The target was a LuxR-type helix-turn-helix protein from Bacteroidota, or possibly a single domain of it.

Target sequence: MKNNTIRVIDVLSRREVEIIKLITQEYSNEEIAAHLAISRRTVETHRKNIFKKTKVKSIVGLVLLAIKSKLVS

The starting design was a helical minibinder of 86 residues: SKKEQMKELFVEVLVEGAGFAPGDPEAEALAQEVADDLELFERLLRLAEEGIKDVEAHPEGQTEDQHFFARVFARLLRNGRRVLAQ

Backbone model:
């Protein structure tokens, strides 16, 4: 019943997934803000929410989770 | 070996940073994939460095655990780069 488990990535919004992908491509907060045409403060809020939802404690942990979840390669 | 120490550090990152249970074979397998993929290993080292800089530049909302793991990752970064420079 592999599909019955709610994956951590399934609780993320589309914007949060976009931000994770940019983080894995080594974008800074300023570069993410420019790329998505949003403020730096908004990027920081999304990152905090990503950390809360995924329970990761570091950016390295976030990237490893993204690789496990096949959001990135 | 240094590779085994780095694998163990990445397992700890997955357990503490991504919610894996201690001893989870998926966490161990993923950490092994990182240890065996030089380009991914180097990317994670660069991301660790950027994350450390971000914590130091914006300490608001950072927990004591986040500061602790930034220091662990700084040591990983130095050792990992030493291994790669051989």
């Amino acid at each position: 019943m592999k599909n019955n488990t709610i994956r951590v990535i399934d609780v993320l919004s589309r914007r949060e997934v976009e931000i994770i992908k940019l983080i894995t491509q080594e974008y800074s907060n300023e570069e993410i803000a420019a790329h998505l045409a949003i403020s730096r403060r908004t990027v920081e809020t999304h990152r905090k929410n990503i950390f809360k939802k995924t329970k990761v404690k570091s950016i390295v942990g976030l990237v490893l989770l993204a690789i496990k979840s096949k959001l990135v390669s | 070996s240094k590779k085994e120490q780095m694998k163990e550090l990445f397992v700890e990152v997955l357990v503490e940073g991504a919610g894996f249970a201690p001893g989870d074979p998926e966490a161990e397998a993923l950490a092994q994939e990182v240890a065996d993929d030089l380009e991914l290993f180097e990317r994670l080292l660069r991301l660790a460095e950027e994350g450390i800089k971000d914590v130091e530049a914006h300490p608001e909302g950072q927990t004591e655990d986040q500061h602790f793991f930034a220091r662990v990752f700084a040591r990983l970064l130095r050792n990992g780069r030493r291994v790669l420079a051989q």

The site on the target combined a largely hydrophobic helical stretch, Ile59 to Lys68, with the preceding loop, a more polar patch from Ile23 to Glu30, and a helix face from Arg40 to Phe51. The structures and binding effects that follow may be plausible, but all were computed, not measured.

## Arg46 to lysine

Binding was evaluated for arginine 46 to lysine, which was predicted to hurt it. Arg46, on the binder's third helix, had formed a salt bridge with target Glu26. Lysine kept the charge, but the complex could not be modelled reliably, leaving the cause uncertain.

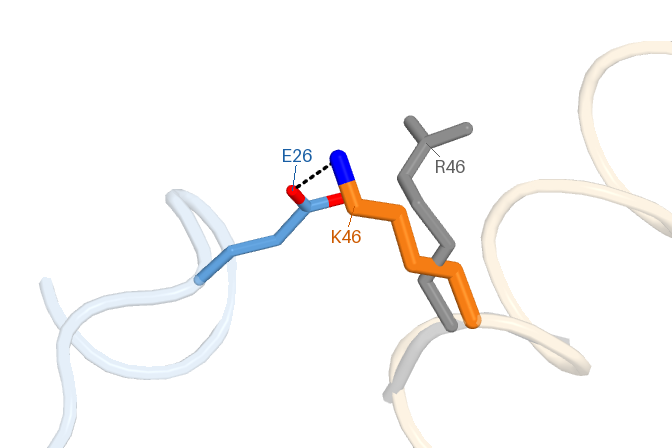
Arginine 46 (gray) to lysine (orange), with target Glu26 in blue. The close-ups each come from a single predicted structure, whose polar contacts are dashed; the discussion ignores those that don't recur across predictions.

## Glu60 to glycine

For the glutamate 60 to glycine variant, predicted binding was essentially unchanged. Neither residue at this loop position engaged the target consistently, and binder Leu47 lost contact with target Val63 at no evident cost.

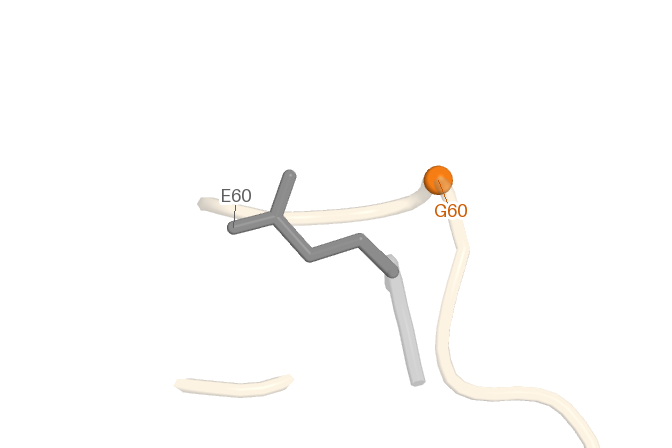
Glutamate 60 to glycine, with the old binder superposed on the new pose.

## Leu47 to glycine

Next came leucine 47 to glycine, and the prediction was reduced binding. The leucine, on helix 3, had rested against target Glu26 and Val63. Removing its bulk plausibly left a gap, though there was no trustworthy pose to confirm that.

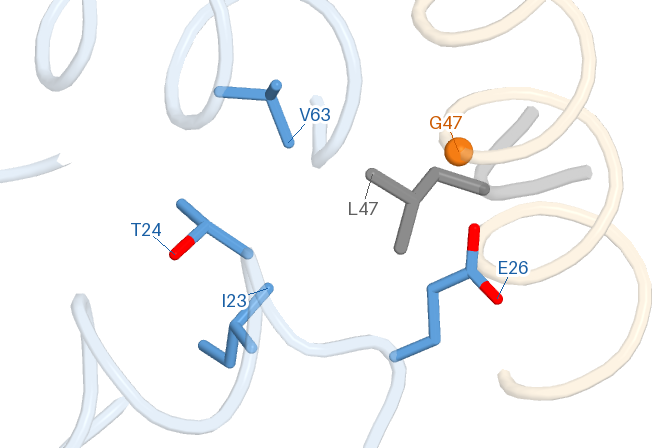
Leucine 47 to glycine, with target Ile23, Thr24, Glu26 and Val63.

## Glu60 to lysine

Glutamate 60 to lysine, compared with the working design, produced equivalent predicted binding. Reversing the charge gave this loop residue no lasting partner, and binder Leu47 again slipped off target Val63.

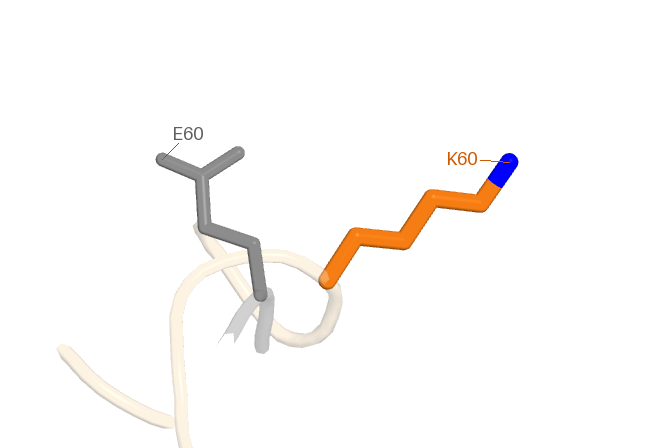
Glutamate 60 to lysine, with the old binder overlaid on the new pose.

## Ala48 to valine

Alanine 48 to valine was evaluated and hurt modelled binding. The alanine, on helix 3, had only grazed target Val60. A branched side chain may have been too bulky there, but no dependable pose emerged to show it.

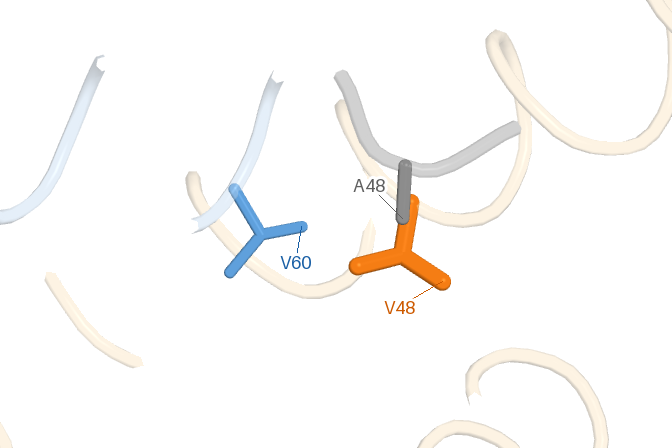
Alanine 48 to valine, beside target Val60.

## Phe73 to aspartate

For the phenylalanine 73 to aspartate variant, predicted binding improved greatly. The ring, on helix 4, had lain against target Ser58 and Val60. Aspartate kept those contacts and added hydrogen bonds to target Ser58 and the Ile59 backbone. Exposed backbone amides at the start of a helix suit a carboxylate, which probably explained the gain. Binder Phe10, Ala18 and Phe20 also settled onto target Val60, Gly61 and Leu65, respectively. This variant replaced the start as the working design.

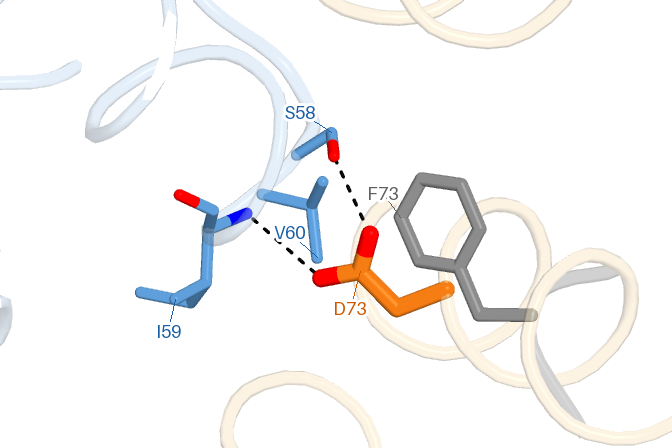
Phenylalanine 73 to aspartate, with target Ser58, Ile59 and Val60, and the old binder superposed on the new pose.

## Phe69 to glycine

With phenylalanine 69 to glycine, the prediction was greatly enhanced binding. This helix 4 ring had contacted target Phe51, Lys57, Ser58 and Ile59, whereas glycine merely brushed Lys57 and Ser58. Yet binder Ala18 now reached target Val56, binder Phe20 met target Lys68, and the binder's Gly61 backbone hydrogen-bonded to target Lys48. The ring may have been propping the surfaces apart. The mutation was carried forward.

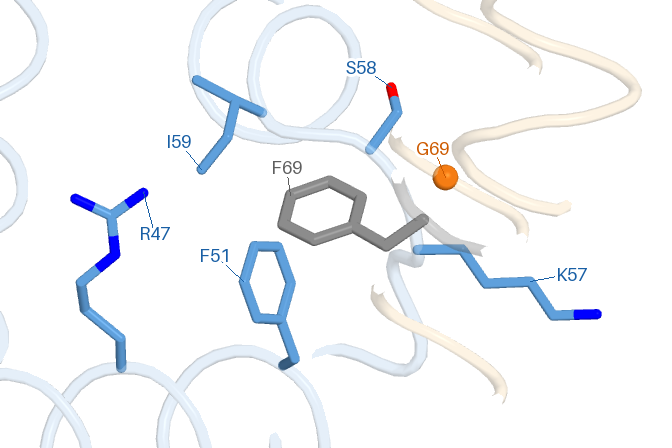
Phenylalanine 69 to glycine, with target Phe51, Lys57, Ser58 and Ile59.

## Leu47 to arginine

Leucine 47 to arginine, compared with the new working design, produced looser predicted binding. The side chain traded target Glu26 and Val63 for Ile23 and Ile59, hydrogen-bonding to the Ile23 backbone. It also approached the target's own Arg47, and repulsion may have outweighed that bond. Binder Phe20 lost contact with target Lys68.

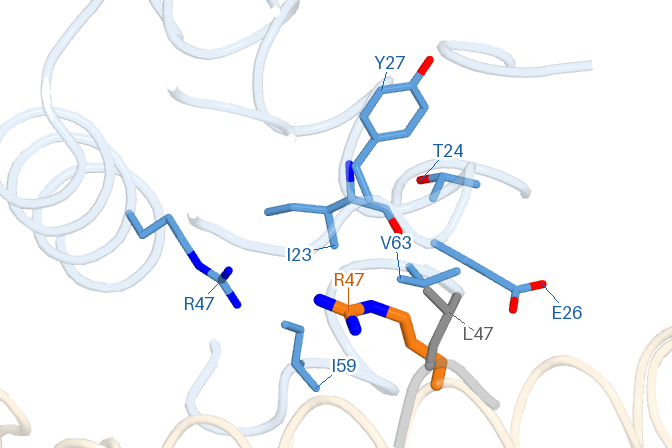
Leucine 47 to arginine, among target Ile23, Glu26, Arg47, Ile59 and Val63.

## Glu33 to glutamine

Binding was computed for glutamate 33 to glutamine, which neither helped nor hurt. Both residues, on helix 2, only skimmed target Ile67, so the charge seemed to matter little.

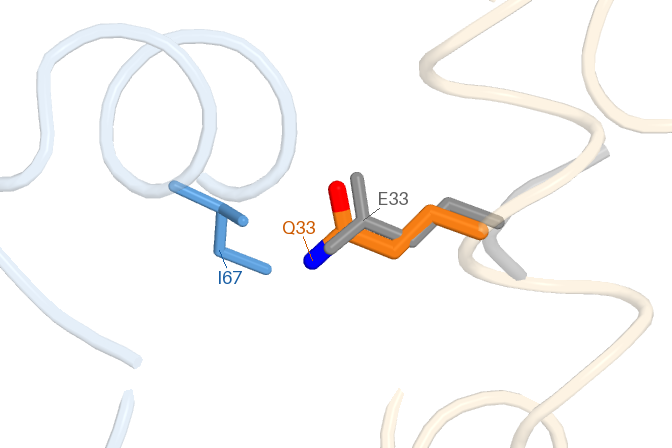
Glutamate 33 to glutamine, near target Ile67.

## Arg43 to lysine

For the arginine 43 to lysine variant, binding was expected to stay about the same. This helix 3 position remained against target Glu26 and picked up Thr24, while its hydrogen bond moved from the target backbone at Ser73 to that at Thr24, apparently an even exchange.

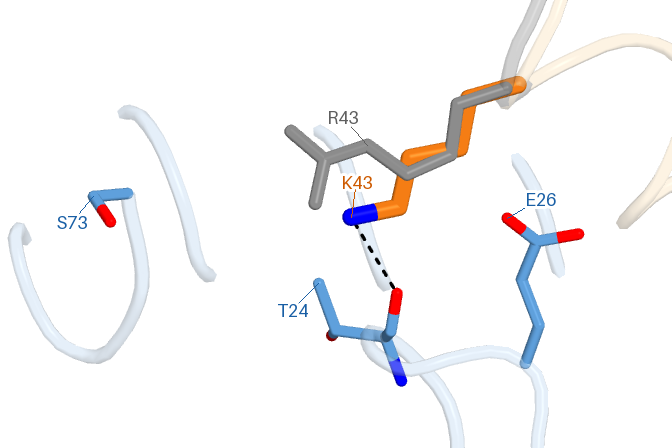
Arginine 43 to lysine, with target Thr24, Glu26 and Ser73.

## Leu76 to tyrosine

Leucine 76 to tyrosine followed, with no appreciable effect predicted. Either side chain reached target Val60 from helix 4. Binder Phe10 lost contact with that valine, and binder Leu47 with target Val63, without an apparent penalty.

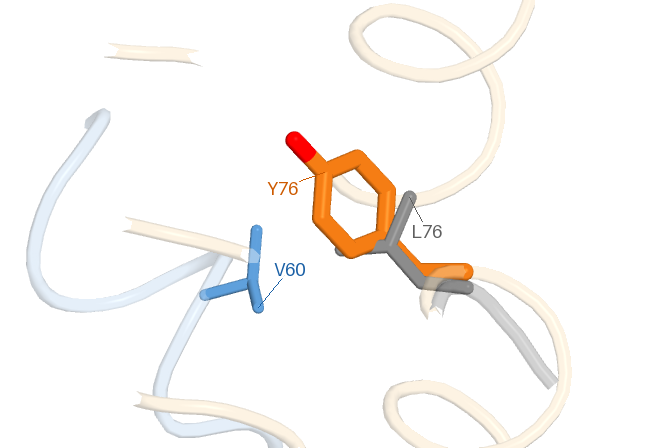
Leucine 76 to tyrosine, beside target Val60.

## His58 to glutamate

Histidine 58 to glutamate gave modelled binding comparable to the working design's. The loop histidine had leaned on and hydrogen-bonded to target Arg40. Glutamate instead sat near the like-charged target Glu44, and binder Asp54 lost its hydrogen bond to target Asn29. These contacts did not explain the tolerance.

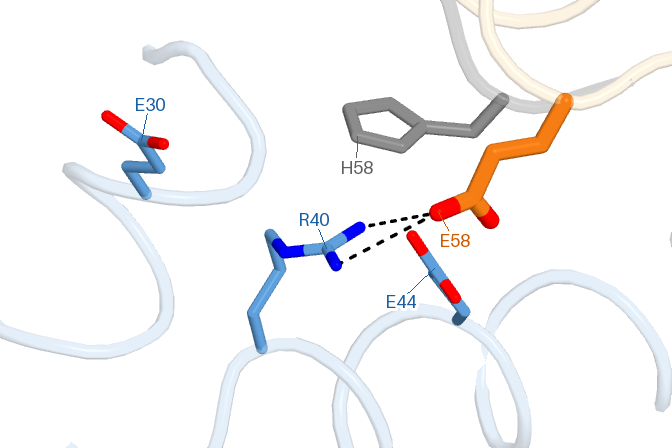
Histidine 58 to glutamate, with target Glu30, Arg40 and Glu44.

## Glu26 to aspartate

Binder glutamate 26 to aspartate was evaluated and neither aided nor harmed predicted binding. The shorter side chain, on helix 2, still touched target Lys68 but gave up the salt bridge, suggesting that this ion pair was dispensable.

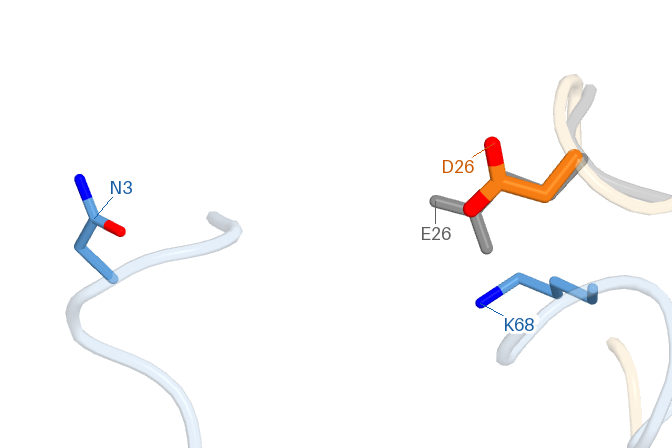
Binder glutamate 26 to aspartate, with target Asn3 and Lys68.

## Glu33 to tyrosine

For the glutamate 33 to tyrosine variant, computed binding held steady. The ring turned a glancing contact with target Ile67 into real packing, but covering more of that residue seemed to add little.

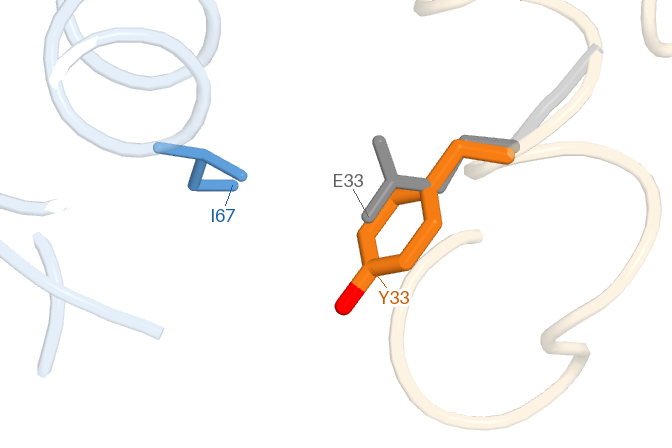
Glutamate 33 to tyrosine, near target Ile67.

## Leu47 to glycine, revisited

Leucine 47 to glycine was tried again, now alongside binder Gly69 and Asp73, and the prediction was reduced binding. Packing against target Glu26 and Val63 gave way to a faint touch on Ile59, and binder Ala18 left target Val56. Even this interface appeared to need a side chain here.

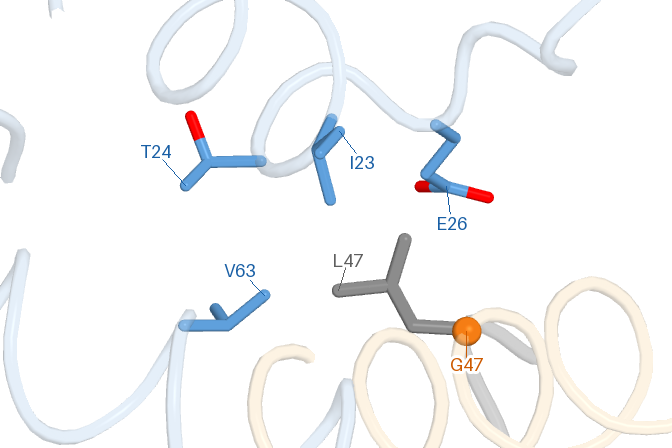
Leucine 47 to glycine, with target Ile23, Thr24, Glu26 and Val63.

## Phe20 to methionine

Phenylalanine 20 to methionine, set against the working design, produced similar predicted binding. Both loop residues covered target Leu65 and Lys68, so a flexible hydrophobic chain apparently served as well as a ring. Binder Leu47 gained contact with target Ile23, while binder Ala18 lost target Val56.

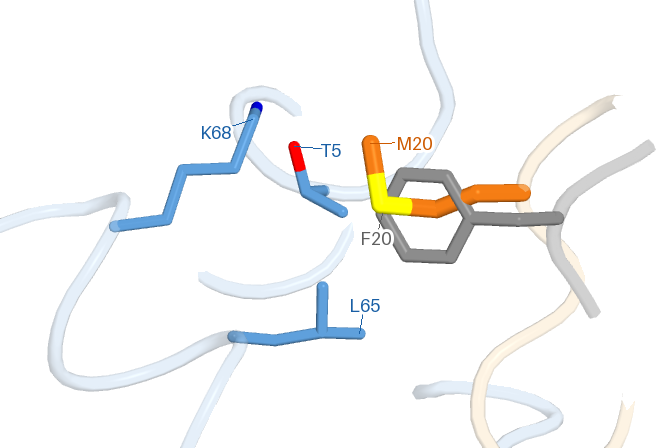
Phenylalanine 20 to methionine, with target Thr5, Leu65 and Lys68.

## Arg46 to lysine, revisited

Binding was recomputed for arginine 46 to lysine, which in this background neither helped nor hurt. Lysine stayed against target Glu26 without the salt bridge. Elsewhere the binder gained contacts with target Thr24, Ser28 and Asn29 and shed others with Glu26, Ile67 and Lys68. Perhaps this interface depended less on the arginine than the starting one had.

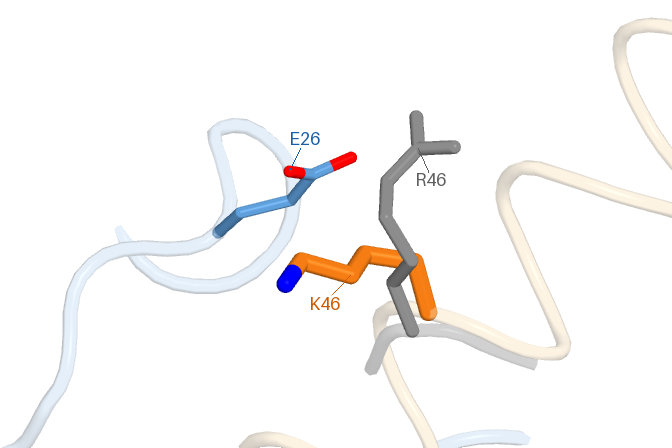
Arginine 46 to lysine, beside target Glu26.

## Phe68 to tyrosine

For the phenylalanine 68 to tyrosine variant, predicted binding remained much as before. Both rings, on helix 4, lay against target Lys57, and the hydroxyl found no new partner on the target.

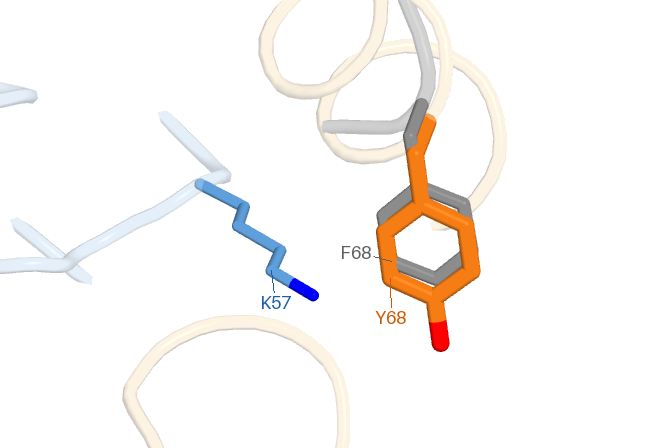
Phenylalanine 68 to tyrosine, beside target Lys57.

## Leu47 to isoleucine

With leucine 47 to isoleucine, the prediction was enhanced binding. Isoleucine retained target Glu26 and Val63 and also reached Thr24, while binder Glu50 and Asp54 came to rest on target Ser28 and Asn29, respectively. Branching nearer the backbone probably fitted this surface better and helped seat helix 3. The mutation was kept.

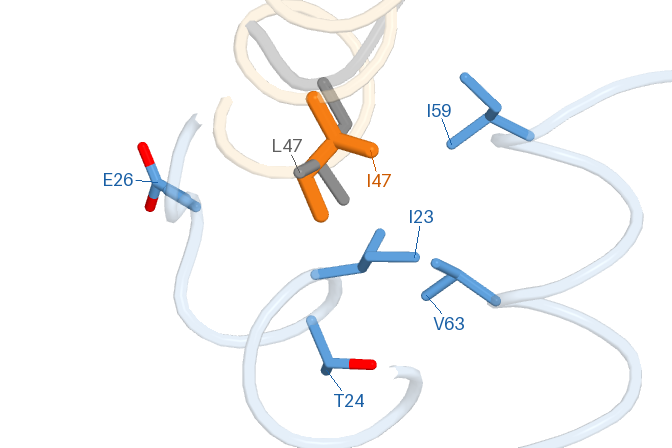
Leucine 47 to isoleucine, among target Ile23, Thr24, Glu26, Ile59 and Val63.

## What the predictions favored

The best design overall combined phenylalanine 73 to aspartate, phenylalanine 69 to glycine and leucine 47 to isoleucine, and was predicted to bind far better than the start.

Final sequence: SKKEQMKELFVEVLVEGAGFAPGDPEAEALAQEVADDLELFERLLRIAEEGIKDVEAHPEGQTEDQHFGARVDARLLRNGRRVLAQ

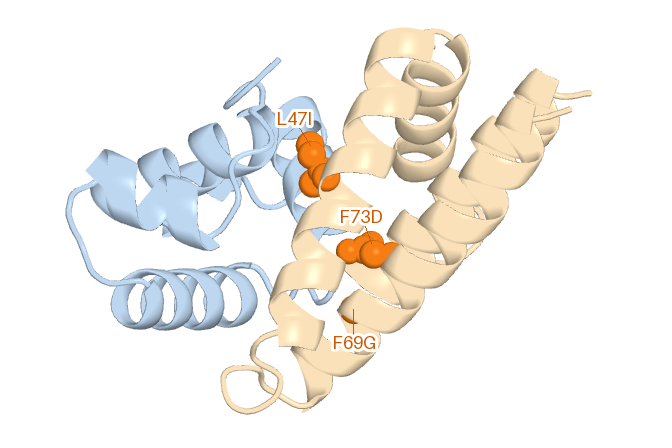
The final complex, with the target pale blue, the binder pale orange and side chains that differ from the start as orange spheres.

The predictions chiefly favored aspartate at binder position 73, hydrogen-bonding to target Ser58 and the backbone of Ile59 and Val60, and then glycine at binder position 69, apparently allowing a closer approach. Binder position 47 called for a branched hydrophobic side chain, with isoleucine the best tried. Around these, binder Phe10, Val13, Leu14, Phe20, Leu30, Leu40, Leu44 and Leu76 covered the target helix from Val60 to Lys68, although most were never varied.

The models disfavored a large ring at binder positions 69 and 73, and glycine or arginine at 47. Valine at 48 and lysine at 46 both hurt in the starting design, so alanine and arginine remained the safer choices, even though the lysine was later tolerated. Mutations at binder positions 20, 26, 33, 43, 58, 60, 68 and 76 made little predicted difference, and none was kept. This target seemed to reward a close fit and hydrogen bonds at the start of its hydrophobic helix more than added bulk or altered peripheral charge.